# Recognition of the UPF0311 protein NTCA1_06640 by a helical minibinder

The target was the UPF0311 protein NTCA1_06640 from Alphaproteobacteria, or possibly one domain of it. Its binding site was a surface of β-strands and adjoining loops, where glycines and valines lay among charged and polar side chains.

Target sequence: MNTGPAAPAPTLDYAFSARVALLDPIDHGIVEGRRRRFVPISGGVVGGPRLEGVVLPGGGDWQAIGSDGSTLVDAHYALQARDGTVIDVRNAGVRMASVEVSDRIARGDPVDPGSYYFRTAPRFEVRDGPHAWLRQTMFIARGVRYPDEVVIDFYQVG

Starting sequence of the 65-residue minibinder: VDKEKLVMYAELIDQNIKDPKKALKVFRNALSMLVPDKEEFDKYYKNYEEHLEKGGEADLYEVFN

Predicted complex (target, then binder):
């Protein structure tokens, strides 16, 4: 009797990175036991084997910060590829750290990326054409938070 | 350095980010991806900064020459 998984494990293949410029957060206060805030995006760049372009200004990240070192992220923004195509991004996930490390990140202190967990599952909307592969597969991303930017590495699930 | 990519990023930034201070910050991110050599990095950063100070009208291929 076989008690293992029915199929081989999925793979992760690096696709591209976004380096996202951030503005100061706008605090919303405590809502249903979590600190809510919005972190505006002022722009950014996209580079990698499968996508090159920019992050458009005007989006941001709706965060919910727990008292346990958790932060739920829910970013919505647009990219523009080098051919001019606009790509909508919804990128939700979890950042988990000790309370002390979470507080350092929140106030903009430099923090070792190895001291926290930051993973997201982005989804994309884009018109038919050369970028349609973005909405035809699932993605997992890793975030690294710096004082005034975040770097997101996007991996395609194979 | 891949000069065509450098110009491509600068063009997209110029088109989409009107505030020179924000544009420069985003361009620095592009340089971080493209230019590992510190002397080249600093040269292109200064050239783009001057381009923005002059109103962003110069030919980008000349800016990064």
């Amino acid at each position: 009797m076989n008690t293992g998984p029915a199929a081989p494990a999925p793979t992760l293949d690096y696709a591209f990175s976004a380096r996202v410029a951030l503005l100061d957060p706008i605090d919303h206060g405590i809502v249903e036991g979590r600190r809510r805030r919005f972190v505006p995006i002022s722009g950014g760049v996209v580079g990698g084997p499968r996508l090159e372009g920019v992050v458009l200004p005007g989006g941001g990240d709706w965060q919910a910060i727990g008292s346990d070192g958790s932060t739920l992220v829910d970013a919505h923004y647009a990219l523009q590829a080098r051919d001019g195509t606009v790509i909508d991004v919804r990128n939700a996930g979890v950042r988990m750290a000790s309370v002390e490390v979470s507080d350092r990140i929140a106030r903009g202190d430099p923090v070792d990326p190895g001291s926290y967990y930051f993973r997201t599952a982005p989804r994309f909307e884009v018109r038919d054409g050369p970028h349609a592969w973005l909405r035809q597969t699932m993605f997992i991303a890793r975030g690294v938070r710096y004082p005034d930017e975040v770097v997101i590495d996007f991996y395609q699930v194979g | 350095v891949d000069k065509e990519k450098l110009v491509m990023y600068a063009e997209l930034i110029d088109q989409n980010i009107k505030d020179p201070k924000k544009a420069l910050k985003v361009f620095r991110n592009a340089l971080s991806m493209l230019v590992p050599d510190k002397e080249e990095f600093d040269k292109y950063y200064k050239n783009y900064e001057e381009h923005l100070e002059k109103g962003g009208e110069a030919d980008l291929y000349e800016v990064f020459n």

All structures and binding effects described here were computed, not measured.

The binder presented two helices and a connecting loop to a patch around target G43, G44, V45, G53 and V54. The target's charged residues at the site included E52 and R82, met by helix 1, and R19, D148 and E149, met by helix 2. Each step introduced one or more mutations into the best binder so far, called the parent.

## Step 1: A30->F

With A30->F applied, predicted binding to the target was greatly reduced. The alanine, in helix 2, had only grazed target V45, and the phenylalanine variant could not be placed reliably. A ring offers more nonpolar surface, but this parent apparently did not accommodate it. The starting design remained the parent.

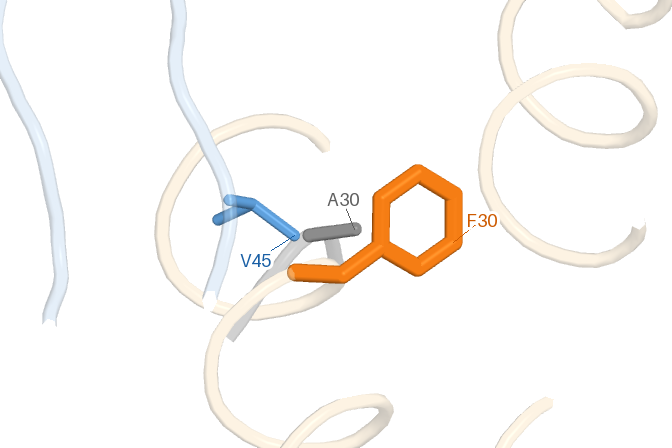
A30->F beside target V45, with the old side chain gray, the new one orange and target residues blue, as in every close-up. Each close-up shows one of several predicted models, with close polar atoms joined by dashes; the text counts only contacts that most of the models share.

## Step 2: M33->L

The binder was changed by M33->L, and the predicted consequence was impaired binding. Methionine had packed from helix 2 against target V45 and G47. Leucine merely brushed G47, and a new contact between binder N29 and target V45 did not compensate. The two side chains are similarly hydrophobic, so the loss probably reflected leucine's shorter, branched shape. Methionine was kept.

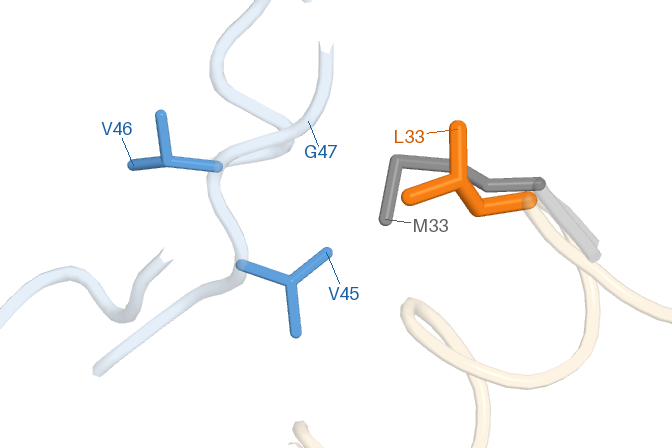
M33->L with target V45, V46 and G47.

## Step 3: Y9->L

Y9->L was predicted to lower affinity severely. The tyrosine, in helix 1, had rested on target V45 and formed a hydrogen bond to the backbone of V46. Leucine has neither a ring nor a hydroxyl, and no dependable complex emerged with it. Both packing and polar anchoring may have suffered, and the mutation was dropped.

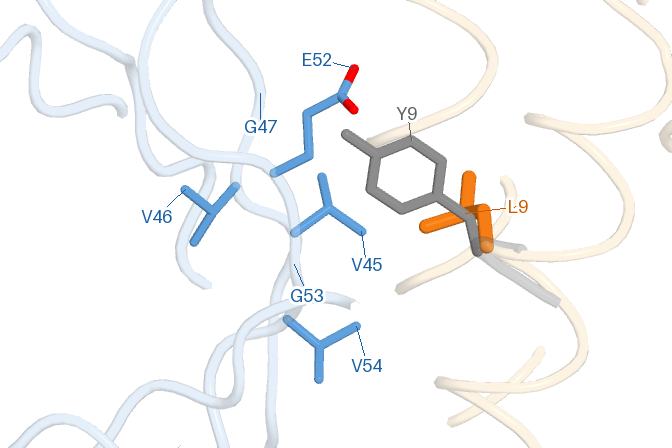
Y9->L, overlaid on the parent's pose, near target V45, V46 and G53.

## Step 4: V26->W

After V26->W, the binder was expected to bind more loosely. Valine in helix 2 had covered target G43 and G44. Tryptophan kept those contacts and reached V54 and P57 as well, while binder M8 gained target E52 and binder M33 gained target R19.

However, binder I17, K22 and K25 lost their packing on target P57, S42 and D148, respectively. The bulky indole seems to have made its contacts at its neighbors' expense. Valine stayed.

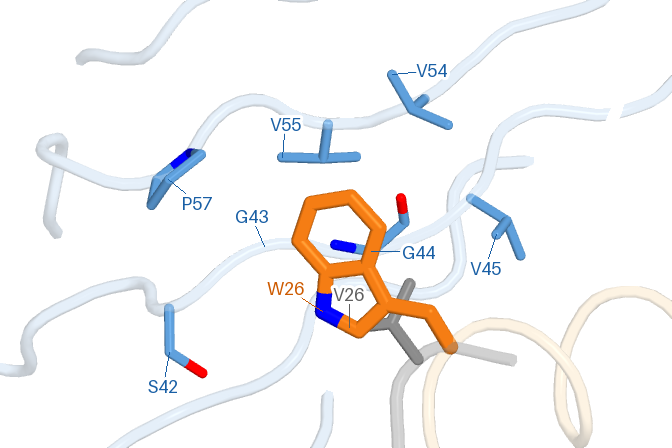
V26->W with target G43, G44, V54 and P57.

## Step 5: M33->Y

Relative to the parent, M33->Y made the modelled interaction much weaker. Methionine's fit over target V45 and G47 gave way to an uncertain binding arrangement. A rigid ring probably could not follow the surface as the flexible thioether chain had, and the parent stood.

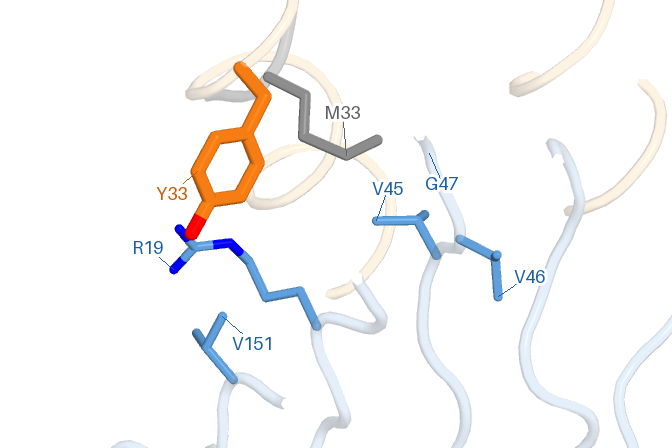
M33->Y, overlaid on the parent's pose, near target R19, V45 and G47.

## Step 6: Y9->W

With Y9->W applied, computed binding fell steeply, and the binder's position became doubtful. Tryptophan is aromatic and can donate a hydrogen bond, but its donor sits differently on a wider ring system. Together with the leucine result, this suggested that target V45 and the V46 backbone suited tyrosine's particular geometry. Tyrosine was retained.

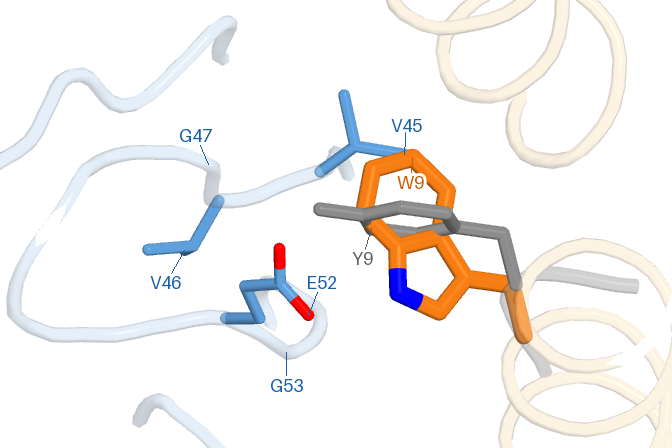
Y9->W with target V45, V46 and E52.

## Step 7: L12->Y, N16->D, V26->G and A30->L

The binder received L12->Y, N16->D, V26->G and A30->L together, and a large impairment of binding was predicted. In helix 1, L12 had packed on target G53 and V54, while N16 had touched L56 and hydrogen-bonded to Q80. In helix 2, V26 had covered target G43 and G44, and A30 had skimmed V45.

The variant had no trustworthy pose and was discarded. Added bulk, a new negative charge or a helix-weakening glycine could each have contributed, but their effects could not be separated.

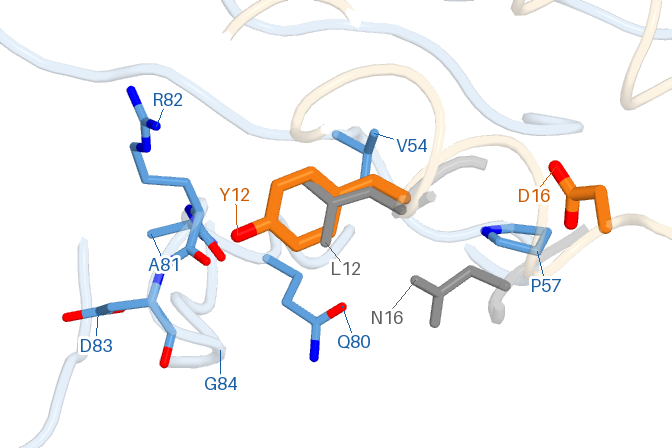
L12->Y and N16->D, overlaid on the parent's pose, near target V54, P57, Q80 and R82.

## Step 8: M33->I

M33->I was strongly affinity-reducing in the prediction, which left the binding mode unresolved. Isoleucine branches close to the backbone and lacks the reach with which methionine had met target V45 and G47. As with leucine, hydrophobicity alone appeared insufficient, and the parent was unchanged.

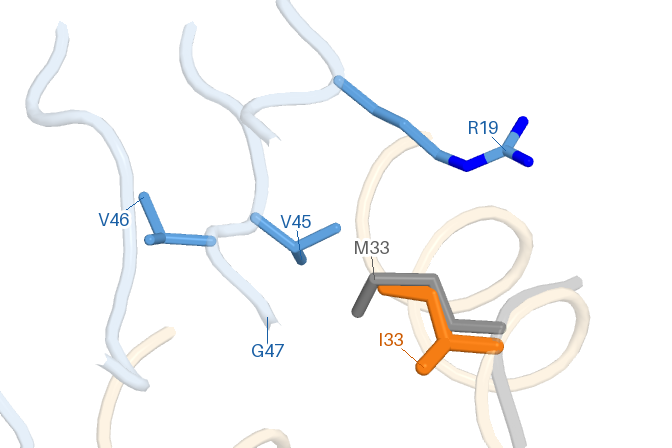
M33->I with target R19, V45 and G47.

## Step 9: L12->E

After L12->E, the binder was predicted to bind far more loosely. Leucine had lain against target G53 and V54, whereas the glutamate variant found no convincing placement. Covering a carboxylate with that uncharged surface would cost hydration, and nearby target R82 apparently offered no rescue. The mutation was not kept.

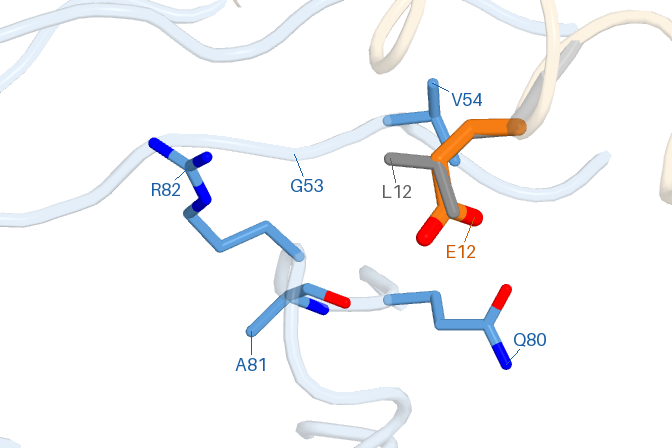
L12->E, overlaid on the parent's pose, near target G53, V54 and R82.

## Step 10: M33->R

Compared with the parent, M33->R weakened the predicted interaction drastically, and no reliable complex was obtained. Arginine is long and flexible like methionine, but would bring a positive charge to target V45 and G47, close to R19. The position seemed to need a chain that was nonpolar as well as slender, so methionine remained.

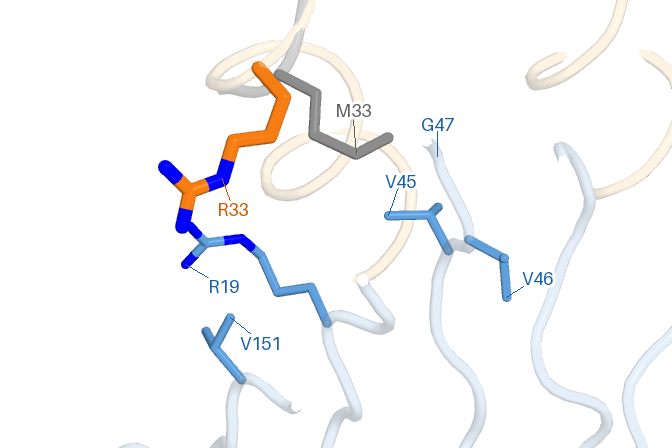
M33->R, overlaid on the parent's pose, near target R19, V45 and G47.

## Step 11: M8->Y, Y9->I, I13->A and N29->Q

With M8->Y, Y9->I, I13->A and N29->Q applied, binding was predicted to be much reduced. Binder M8 had packed on target R82, Y9 had engaged V45 and V46, and I13 had lightly touched V45 and V54. In helix 2, N29 had contacted target R19 and hydrogen-bonded to E149.

The variant's placement was uncertain, and the set was abandoned. Losing the tyrosine at position 9 was a plausible cause, given steps 3 and 6, but none of these mutations was tested alone.

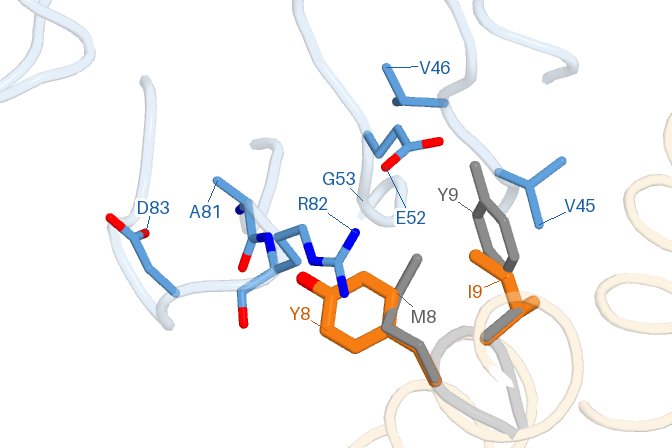
Y9->I and M8->Y, overlaid on the parent's pose, near target V45, V46, E52 and R82.

## Step 12: I13->M

The binder was altered by I13->M, and computed binding was badly impaired, with no well-defined pose. Isoleucine in helix 1 had made only glancing contact with target V45 and V54, so the contacts did not explain so large an effect. It may have supported the binder's own packing, and it was left in place.

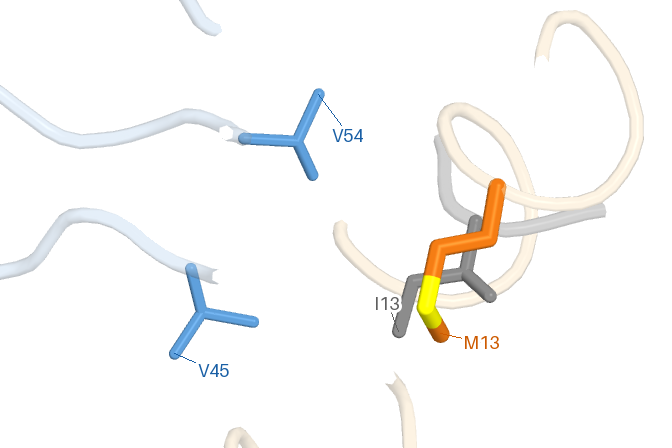
I13->M with target V45 and V54.

## Step 13: K25->M

K25->M was predicted to diminish affinity sharply. From helix 2, lysine had packed on target A21 and D148, forming both a salt bridge and a backbone hydrogen bond with the aspartate. Methionine can replace neither bond, which probably explained why this variant could not be positioned with confidence. The starting design was still the parent.

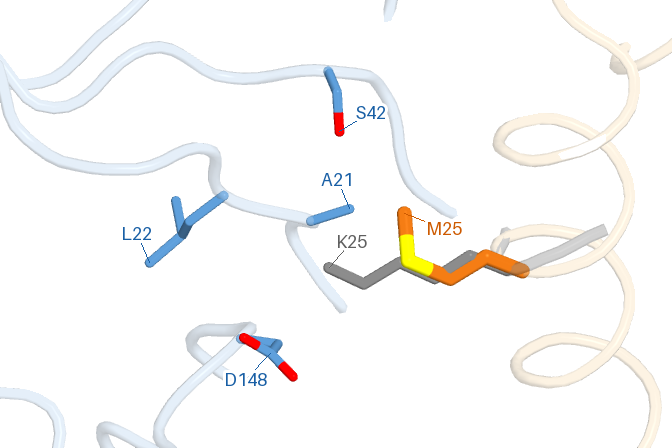
K25->M with target A21, L22, S42 and D148.

## Step 14: V26->I

After V26->I, the binder was expected to bind more tightly. Isoleucine packed on target G43 and G44, just as valine had. Glycines leave a strand's backbone exposed, and one extra carbon may have covered it more snugly without the displacement seen with tryptophan. Isoleucine also suits a helix somewhat better than valine. This variant became the parent.

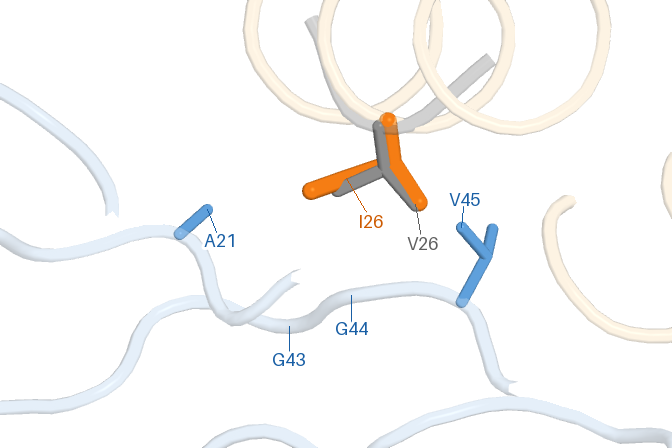
V26->I with target A21, G43, G44 and V45.

## Step 15: K5->R

Relative to the parent, K5->R made the predicted interaction neither appreciably stronger nor weaker. Arginine in helix 1 preserved the salt bridge with target E52 but not lysine's packing against it. Either positive side chain seemed adequate, and lysine was carried forward.

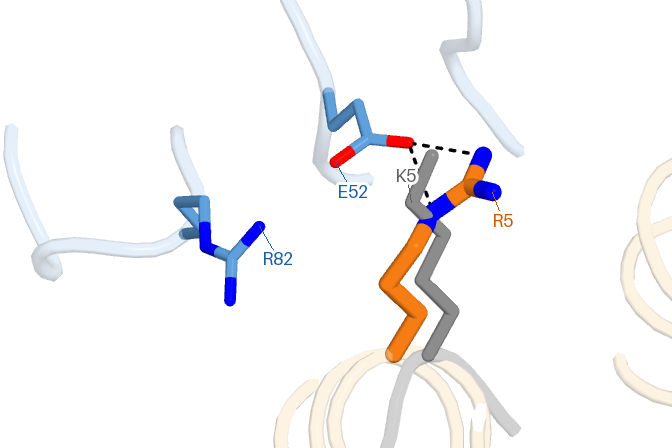
K5->R with target E52 and R82.

## Step 16: L12->M

With L12->M applied, modelled binding was enhanced. In this parent, leucine had contacted target G53, V54 and Q80. Methionine kept all of these and extended to A81 and R82. Its longer, unbranched chain appeared to reach farther across the surface without the charge that glutamate had brought. The mutation joined I26 in the new parent.

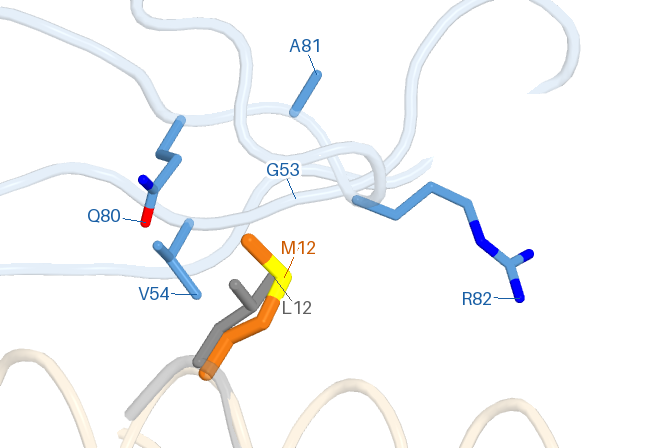
L12->M with target G53, V54, Q80, A81 and R82.

## Step 17: Y9->F, N16->Q, K25->L and M33->Q

The binder was changed by Y9->F, N16->Q, K25->L and M33->Q, and the predicted result was severe impairment. Phenylalanine lacked the hydroxyl for bonding to the backbone of target V46, and leucine lacked the charge for pairing with D148. Glutamine lengthened the side chain that had bonded to target Q80, and at position 33 it put a polar amide where methionine had met R19, V45 and G47.

No credible complex was found, and no single mutation could be blamed. The parent was retained.

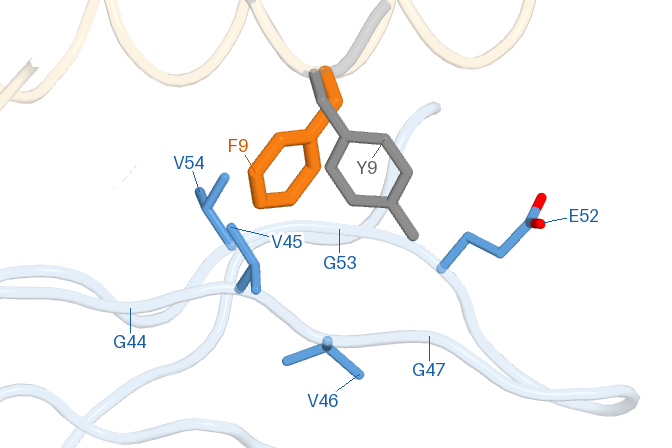
Y9->F, overlaid on the parent's pose, near target V45, V46 and G53.

## Step 18: I17->F, K25->R, N29->L and L34->Y

The combination of I17->F, K25->R, N29->L and L34->Y was affinity-enhancing in the prediction. In the binder's loop, F17 kept isoleucine's contact with target P57 and added G43. R25 preserved the salt bridge and backbone hydrogen bond to target D148, packed on A21, and added hydrogen bonds to S42 and the L22 backbone. A guanidinium group can serve more acceptors than lysine's amine, which suited this polar edge.

L29 gave up asparagine's hydrogen bond to target E149 but packed on R19, A21 and E149. Y34, in helix 2, only skimmed target G47, G48 and E52, where leucine had made no steady contact. Elsewhere, binder S32 gained target R19, and M8 took over from K5 in packing on target E52. All four mutations entered the parent, although none could be credited individually.

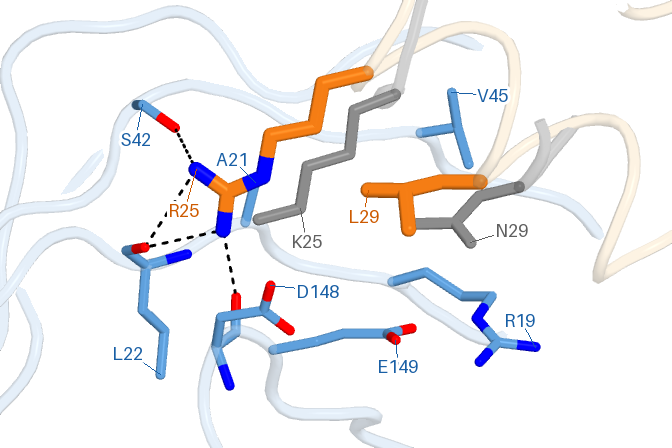
K25->R and N29->L with target R19, A21, L22, S42, D148 and E149.

## Step 19: A30->F

After A30->F, this parent was predicted to bind about as before. Phenylalanine packed against target V45, which alanine had hardly reached. Binder Y9 gained contact with target G53, while binder M8 lost target E52. A mutation that had been so damaging in step 1 was now tolerated, perhaps because the intervening changes had steadied the interface. With no clear gain, alanine was kept.

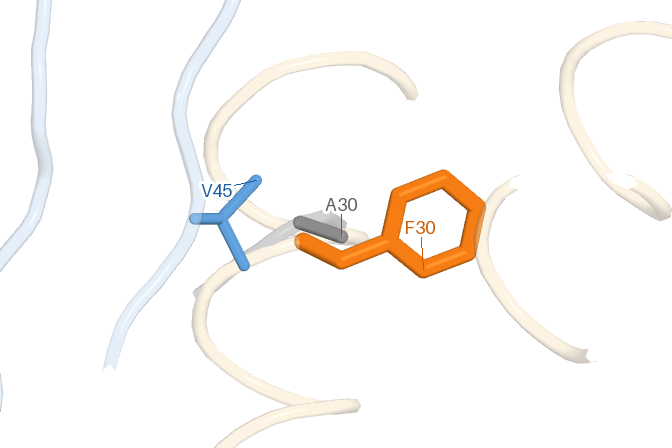
A30->F with target V45.

## The final design

The best design came from step 18 and carried L12->M, I17->F, K25->R, V26->I, N29->L and L34->Y. Its interface was modelled with confidence, and its predicted binding was far better than that of the starting design.

Final sequence: VDKEKLVMYAEMIDQNFKDPKKALRIFRLALSMYVPDKEEFDKYYKNYEEHLEKGGEADLYEVFN

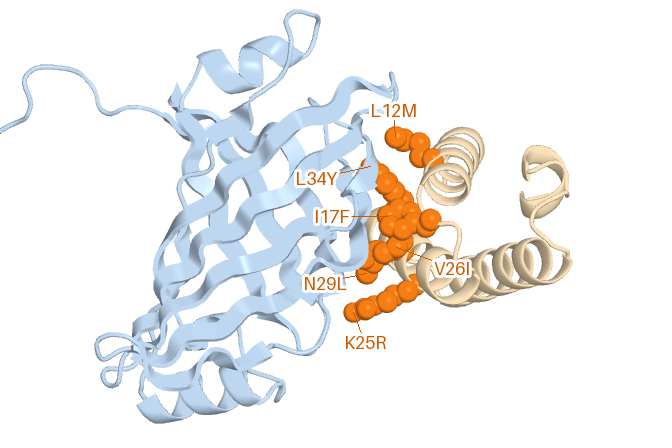
The whole final complex, with the target pale blue, the binder pale orange and side chains that differ from the start as orange spheres.

## What the target wanted from a binder

The predictions favored closely fitted nonpolar side chains over the target's glycine-rich strands. These were isoleucine at binder position 26 on target G43 and G44, methionine at 12 reaching from G53 to R82, and methionine at 33 against G47. Binder I13 was also best left alone, despite its slight contact.

The favored polar anchors were tyrosine at binder position 9, bonded to the backbone of target V46, and a positive side chain at 25, paired with D148. Lysine or arginine served at position 5 opposite target E52. Binder N16 kept its bond to target Q80, although it was never varied alone. Binder F17, R25, L29 and Y34 were supported only as a group.

The predictions argued against a negative charge at binder position 12, loss of charge at 25, tryptophan at 26, and replacement of Y9 or M33. Phenylalanine at 30 was harmful or neutral depending on the parent. Added bulk was favored when it extended an existing contact and left the neighboring ones intact.